# Substitutions in a nanobody designed against a Haladaptatus protein

Our target was a glycerol dehydratase reactivase beta/small subunit family protein from an unclassified Haladaptatus, possibly just one domain of it.

Target sequence: MSNTVPSLRPQILVYHHGGRCDVLDFVEYGIEEEGVPWQVERIPRDELLMVANMAAEDSRLGIGIAIGDGNPSRIVLQHERMPEEQPIFDLSSPTTTQARLLGANSARLAKRTPLKRIRE

Starting nanobody, numbered sequentially along the chain: EVQLVESGGGLVQAGGSLRLSCAASGSISDSLAIGWYRQAPGKQRVVVASILPFGILYYSNSVKGRFTISRDNAKNTVYLQMNSLKPEDTAVYYCWLLDYDLEQYWGQGTQVTVSS

In silico complex, binder last:
Amino acid sequence: MSNTVPSLRPQILVYHHGGRCDVLDFVEYGIEEEGVPWQVERIPRDELLMVANMAAEDSRLGIGIAIGDGNPSRIVLQHERMPEEQPIFDLSSPTTTQARLLGANSARLAKRTPLKRIRE
Amino acid sequence: EVQLVESGGGLVQAGGSLRLSCAASGSISDSLAIGWYRQAPGKQRVVVASILPFGILYYSNSVKGRFTISRDNAKNTVYLQMNSLKPEDTAVYYCWLLDYDLEQYWGQGTQVTVSS
């Protein structure tokens, strides 16, 4: 079609503080395996609960992930219907396996399929 | 559609205890989140405690150590045990459920009044 209105992009939003890191890569692998679109953007803010809530509110799917590469590192999975202070998952010092599972769970939440357990 | 009915509110002196119950008309085992909000007069409704996936528990900082959330899936009921109550805990307490279809359900609320 030659003339179309720009399509809206319902996507999971991933906001990360620093540069690319293993945690980010494995979050992306987890989302990709579940087949839901996502977009990564750098938001260099330390308040990760706020950043995850922003990502969820900015997402047309209502789903946001915040990644902090500090010490300790941290990933937060949030939905727009959840309070900012109460994310669905909030992992400190995640392994790459945990990051991949969190990514998969963000996509499963969008698809309304059962979540996978992430041990802490 | 899920209906939520709270009970157990009332008037209590500071330092006292109350146990709130929320009976659900459907299964609560499939909820993404289930828990309690409260709303004090003239204030916005804020989360108090929740049960998240896989039994992870959340408590707001103002109630940590004093309140305990629990559930009985066989009875489709969630509880809030409220100990060491303070006048600041005075509010209407609402049961809240977010299902995996991302629909929210609210109870009618139950008044808790803590006198000094």

Every structure and every change in binding here came from a computer prediction, and none was measured.

## 1. L98K and D101K

We began with two substitutions in the nanobody's CDR3. L98 had rested against the target's R81 and M82, while D101 only grazed its R112. In the prediction, L98K with D101K was a large regression from the parent sequence, the best design up to that point.

No reliable complex emerged. Lysines near target arginines might have been repelled, but we could not blame either substitution individually.

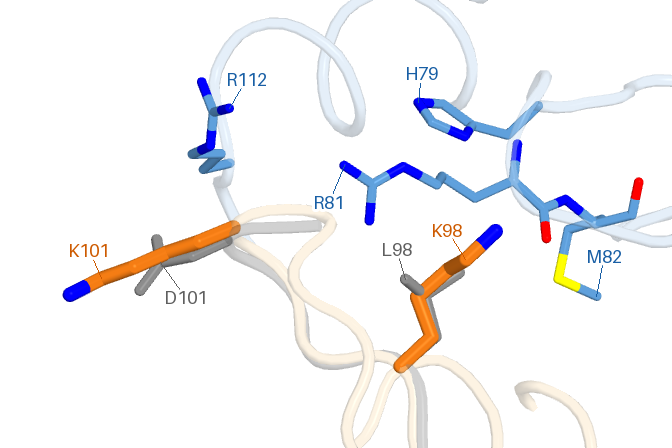
L98K and D101K overlaid on the parent's pose near target H79, R81, M82 and R112, with old side chains gray, new ones orange and target residues blue. Dashes in these pictures mark polar contacts in a single prediction; the discussion ignores those that don't recur across predictions.

## 2. L98F

Next came L98F alone, replacing the same leucine beside target R81 and M82. The bottom line was improved predicted binding, and this candidate became the parent sequence.

The phenylalanine kept both partners and reached target H79 as well, while the nanobody's L102 picked up target L109. The broader ring probably covered this patch more fully than leucine had.

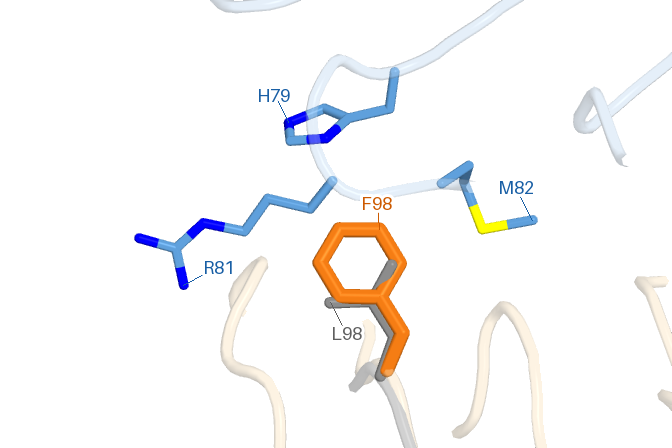
L98F with target H79, R81 and M82.

## 3. A33Q

Over in CDR1, A33Q replaced a small side chain that touched target M82. Relative to the parent sequence, it seemed in the model to strongly disfavor complex formation, so alanine stayed.

With no trustworthy pose to inspect, I could only suspect that a long, polar glutamine did not fit beside the methionine.

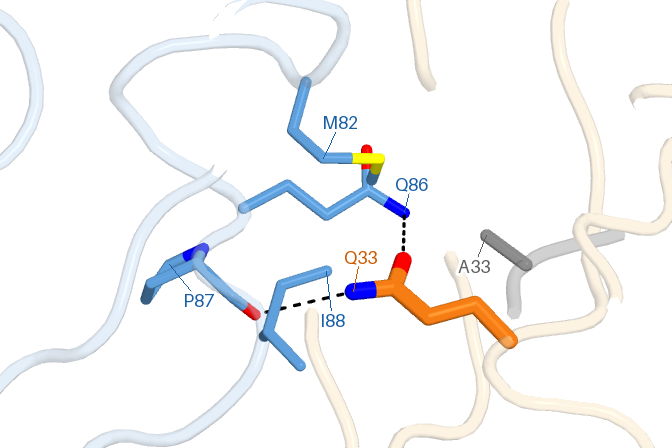
A33Q with target M82, Q86, P87 and I88.

## 4. F54T

F54T took us to CDR2, where the phenylalanine lay against target F89, L115, K116 and R117. My guess from the prediction was that it greatly weakened binding, and the parent sequence stood.

The model could not place this candidate with confidence. Threonine presumably offered too little surface to replace a ring spanning hydrophobic residues and the long side chains of lysine and arginine.

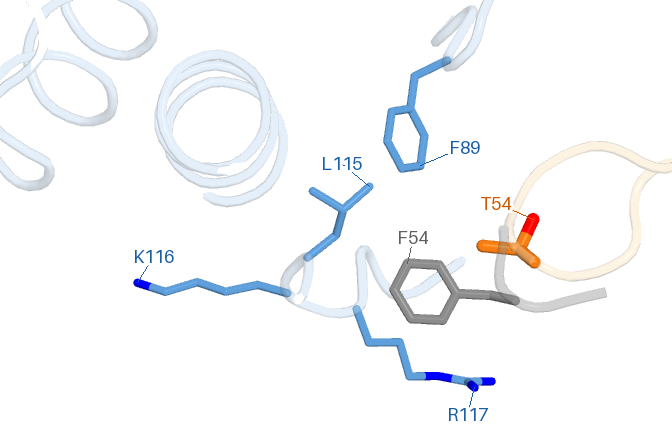
F54T with target F89, L115, K116 and R117.

## 5. F54V

F54V put a small hydrophobic residue in place of that same ring. Judged against the parent sequence, its predicted hold on the target was much looser, and it was set aside.

Valine retained only target R117. Farther away, the nanobody's A33 lost target M82 and its Q104 lost target R81. Being nonpolar was apparently not enough here without the size or shape of the ring.

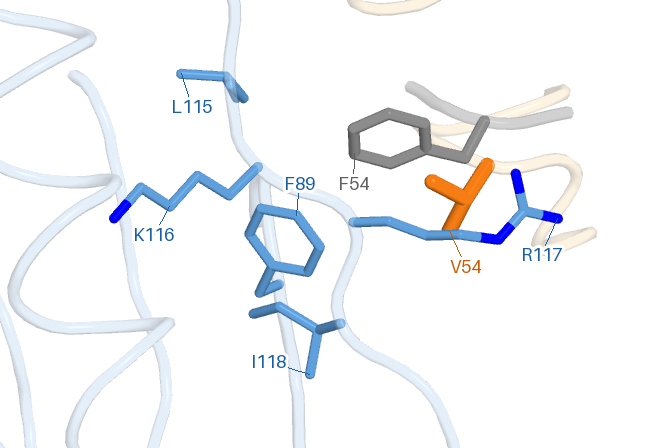
F54V with target F89, L115, K116, R117 and I118.

## 6. F54R

With F54R, a long, charged side chain replaced the ring that sat on target F89 and L115 through R117. This candidate was computed to be a large step back from the parent sequence, so F54 remained.

It gave no dependable pose. Arginine had the length, but its positive charge likely sat badly beside target K116 and R117.

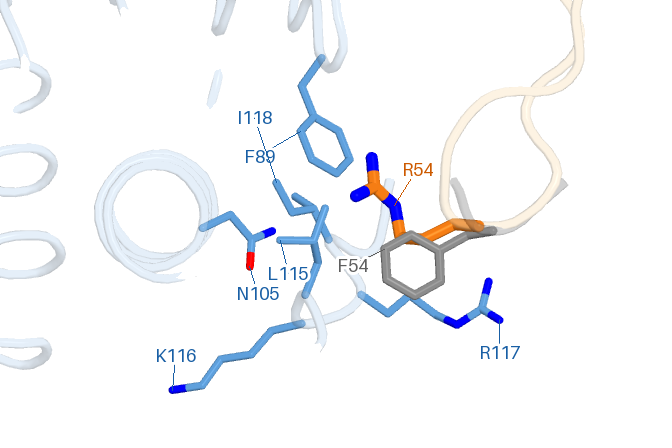
F54R overlaid on the parent's pose, with target F89, N105, L115, K116, R117 and I118.

## 7. S50D

Also in CDR2, S50D changed a serine that hydrogen-bonded to target Q86. The upshot was far poorer predicted binding, and the serine was kept.

The prediction settled on no convincing complex. A serine hydroxyl can donate or accept a hydrogen bond, whereas aspartate normally only accepts and is costly to bury. Either difference might have mattered.

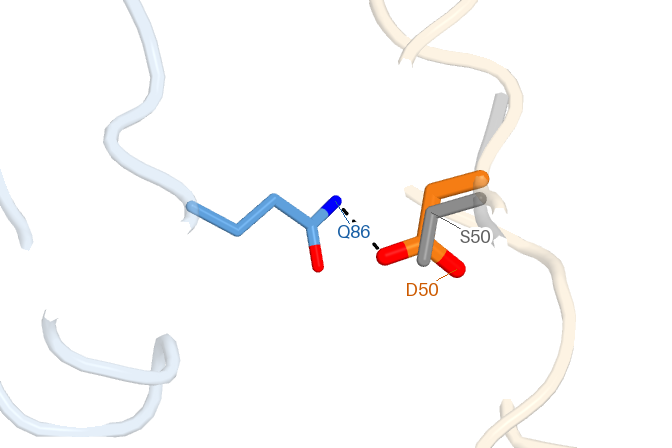
S50D with target Q86.

## 8. F54G

F54G removed altogether the side chain that met target F89, L115, K116 and R117. Compared with the parent sequence, it appeared to make the modelled complex much less favorable, and it was dropped.

There was no credible pose. As with threonine and valine, lost packing was the simplest reading, perhaps compounded by a more flexible loop.

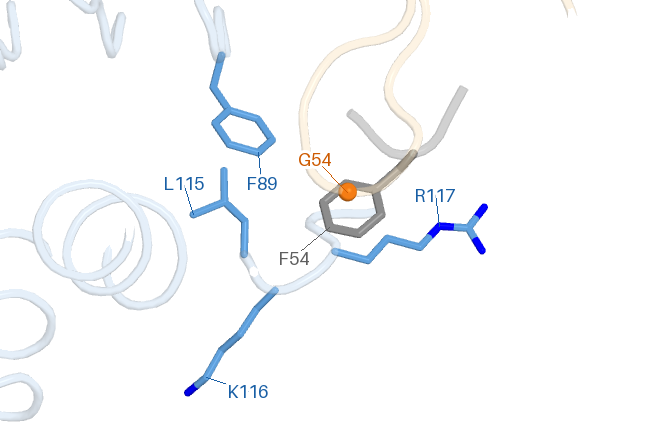
F54G with target F89, L115, K116 and R117.

## 9. L52M

L52M altered a CDR2 leucine that leaned on target Q86. My reading of the model was that it weakened binding, so the parent sequence was unchanged.

Methionine contacted target M82 and I88 instead of Q86, and the nanobody's neighboring P53 lost its contact with I88. The longer side chain may have won its new partners at the proline's expense.

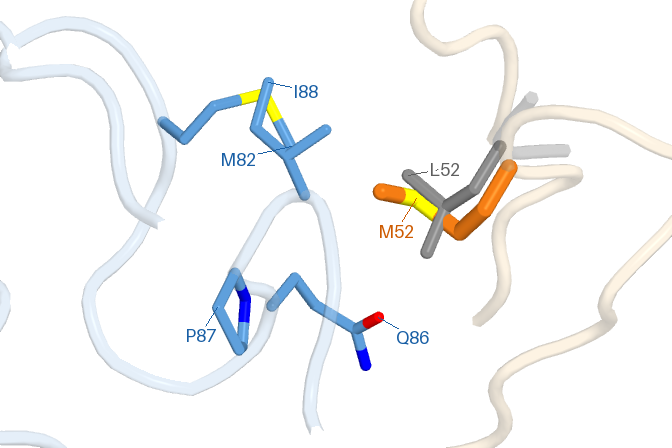
L52M with target M82, Q86, P87 and I88.

## 10. L32I and L102F

This candidate combined L32I in CDR1 with L102F in CDR3. In the parent sequence, L32 touched target L109 and L115, and L102 touched target H79, L109 and R112. The pair's predicted hold was firmer, and both substitutions were carried forward.

I32 now met target I88 and L109. F102 kept the leucine's partners and added a backbone hydrogen bond to target R81. Elsewhere on the nanobody, I56 reached target F89, Y100 reached L109 and D101 formed a salt bridge with R112, although Q104 lost R81. The loops seemed to have settled more snugly, but neither substitution could be credited alone.

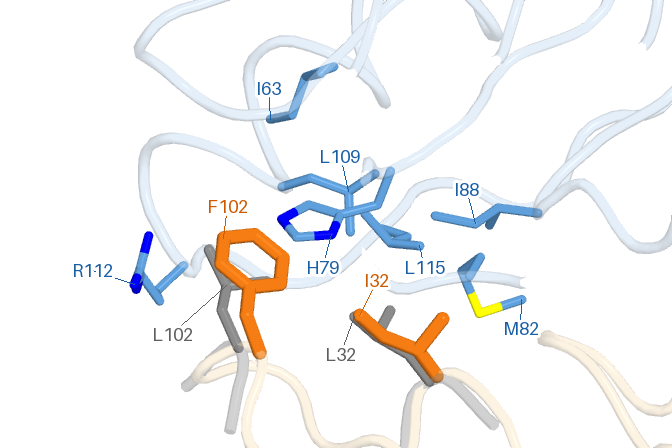
L32I and L102F with target I63, H79, M82, I88, L109, R112 and L115.

## 11. I32F and I56F

I32F and I56F then changed two isoleucines together, one in CDR1 against target I88 and L109, the other in CDR2 against target F89. The prediction marked a large regression from the parent sequence, and both isoleucines stayed.

No pose could be trusted. One or both rings may have been too bulky, and the paired change could not tell us which.

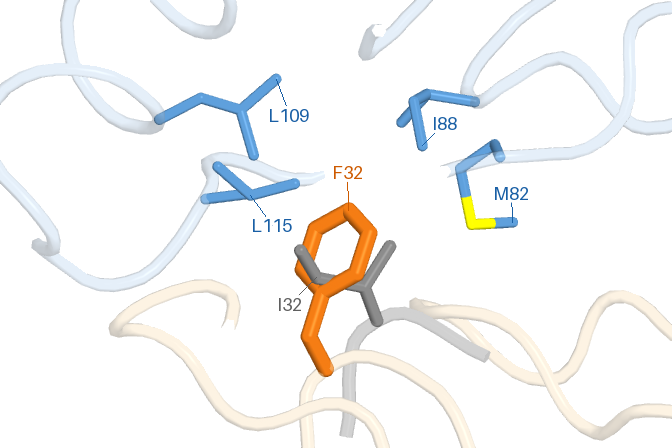
I32F with target M82, I88, L109 and L115.

## 12. Y58A

Y58A trimmed a CDR2 tyrosine that lay against target E85 and Q86. The net result was improved predicted binding, which made this the new parent sequence.

Alanine still touched target Q86, and the nanobody's V48 and S50 gained backbone hydrogen bonds to that glutamine. In exchange, its V47 lost target E85, L52 lost Q86 and I56 lost F89. Removing the ring plausibly let Q86 approach the nanobody's backbone, a gain that seemed to outweigh the lost packing.

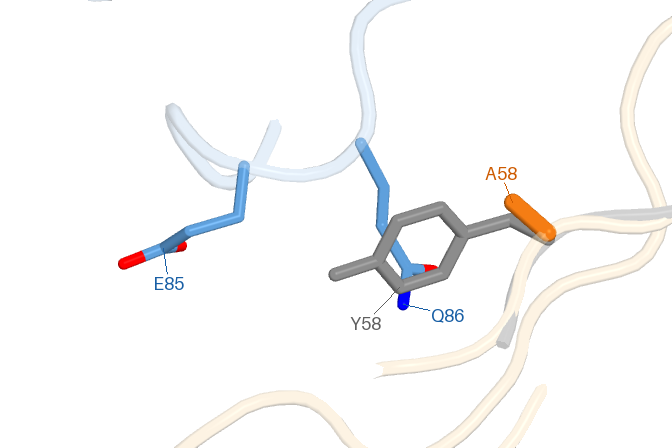
Y58A with target E85 and Q86.

## 13. F98H

Back in CDR3, F98H exchanged the ring lying on target H79, R81 and M82 for a smaller, polar one. Relative to the parent sequence, it was predicted to strongly disfavor complex formation, so phenylalanine stayed.

Histidine kept only target R81. The nanobody's F102 gained packing on target R81 and M82, but the backbone bonds from V48 and S50 to target Q86 vanished, as did P53's contact with target F89. Since leucine had served here earlier, hydrophobic character probably mattered more than having a ring.

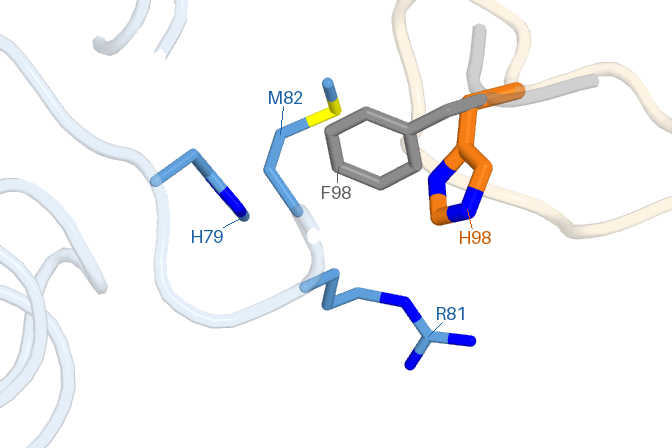
F98H with target H79, R81 and M82.

## 14. Y100S

Y100S shortened a CDR3 residue that rested on target L109 and L115. My guess, going by the prediction, was that it left binding about unchanged, and the parent sequence kept its tyrosine.

Serine merely brushed target R112. The contacts did not explain why losing the ring cost so little, though other nanobody residues had also been covering those leucines.

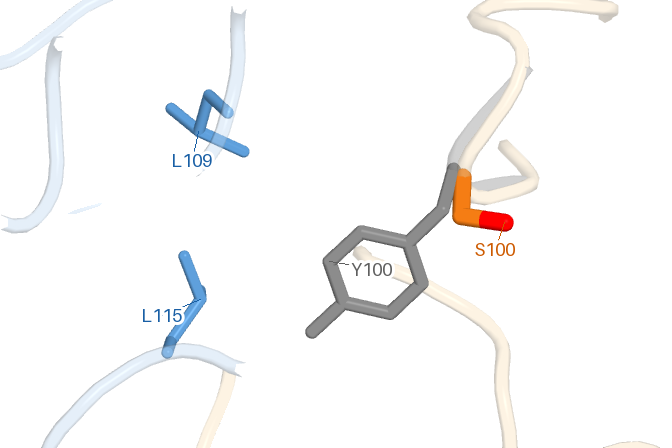
Y100S with target L109 and L115.

## 15. F102H

F102H replaced the CDR3 ring that packed against target H79, L109 and R112, at the position whose backbone bonded to R81. Judged against the parent sequence, its modelled hold was neither appreciably firmer nor looser, so F102 was retained.

Histidine preserved those contacts and added hydrogen bonds to target H79, R112 and the backbone of L109. However, the nanobody lost D101's salt bridge to R112, Y100's packing on L109 and V48's backbone bond to Q86. The gains and losses may simply have cancelled.

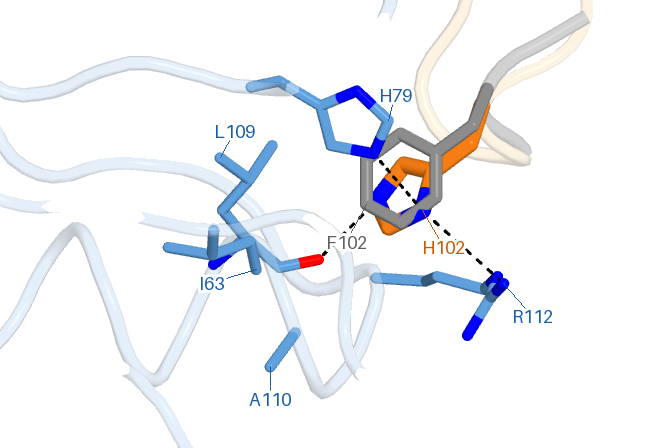
F102H with target I63, H79, L109, A110 and R112.

## 16. F54D and F98Q

F54D and F98Q put polar residues in place of the CDR2 ring on target F89 and L115 through R117 and the CDR3 ring on target H79, R81 and M82. This candidate was computed to fall far behind the parent sequence, and neither substitution was kept.

D54 packed only on target R117 and hydrogen-bonded to the backbone of I118, while Q98 kept only target M82. The nanobody's Q104 gained a bond to the backbone of target R81, but V48 lost its bond to target Q86, Y100 lost L109 and F102 lost R112. The new polar bonds apparently could not replace the packing, although we could not divide the cost between the substitutions.

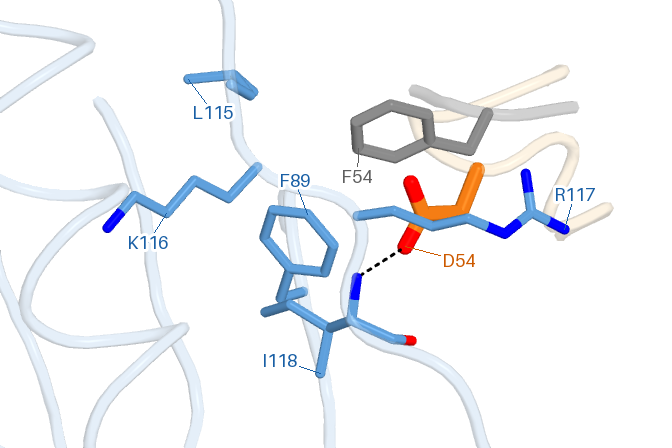
F54D with target F89, L115, K116, R117 and I118.

## What this target wanted from a binder

The best design was candidate 12, carrying L32I, Y58A, L98F and L102F. Its interface was confidently modelled, and its predicted binding was far better than that of the starting nanobody.

Final sequence: EVQLVESGGGLVQAGGSLRLSCAASGSISDSIAIGWYRQAPGKQRVVVASILPFGILAYSNSVKGRFTISRDNAKNTVYLQMNSLKPEDTAVYYCWLFDYDFEQYWGQGTQVTVSS

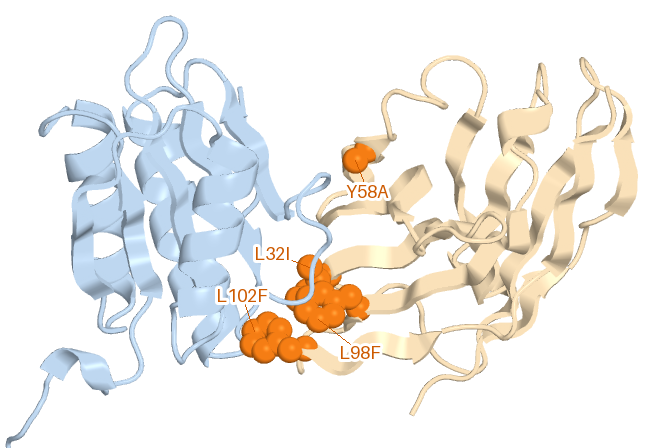
The whole final complex, with the target pale blue, the nanobody pale orange and side chains that differ from the start as orange spheres.

The predictions favored two hydrophobic anchors on the nanobody: F54 against target F89, L115, K116 and R117, and F98 against target H79, R81 and M82. Around them, they favored a small A33 beside target M82 and leucine over methionine at position 52. At target Q86, they favored the hydroxyl of S50 and a small residue at position 58, which seemed to make room for backbone hydrogen bonds.

CDR3 was more forgiving beyond its anchor. Position 102, facing target H79, L109 and R112, took phenylalanine or histidine about equally well, and position 100 tolerated serine. I32 and F102 were favored as a pair, and in the final model the nanobody's acidic D101 and E103 formed salt bridges with target R112 and R81, respectively.

The predictions argued against small or charged residues at nanobody position 54, histidine at 98, glutamine at 33 and aspartate at 50. They also disfavored lysines at 98 and 101 together, and phenylalanines at 32 and 56 together.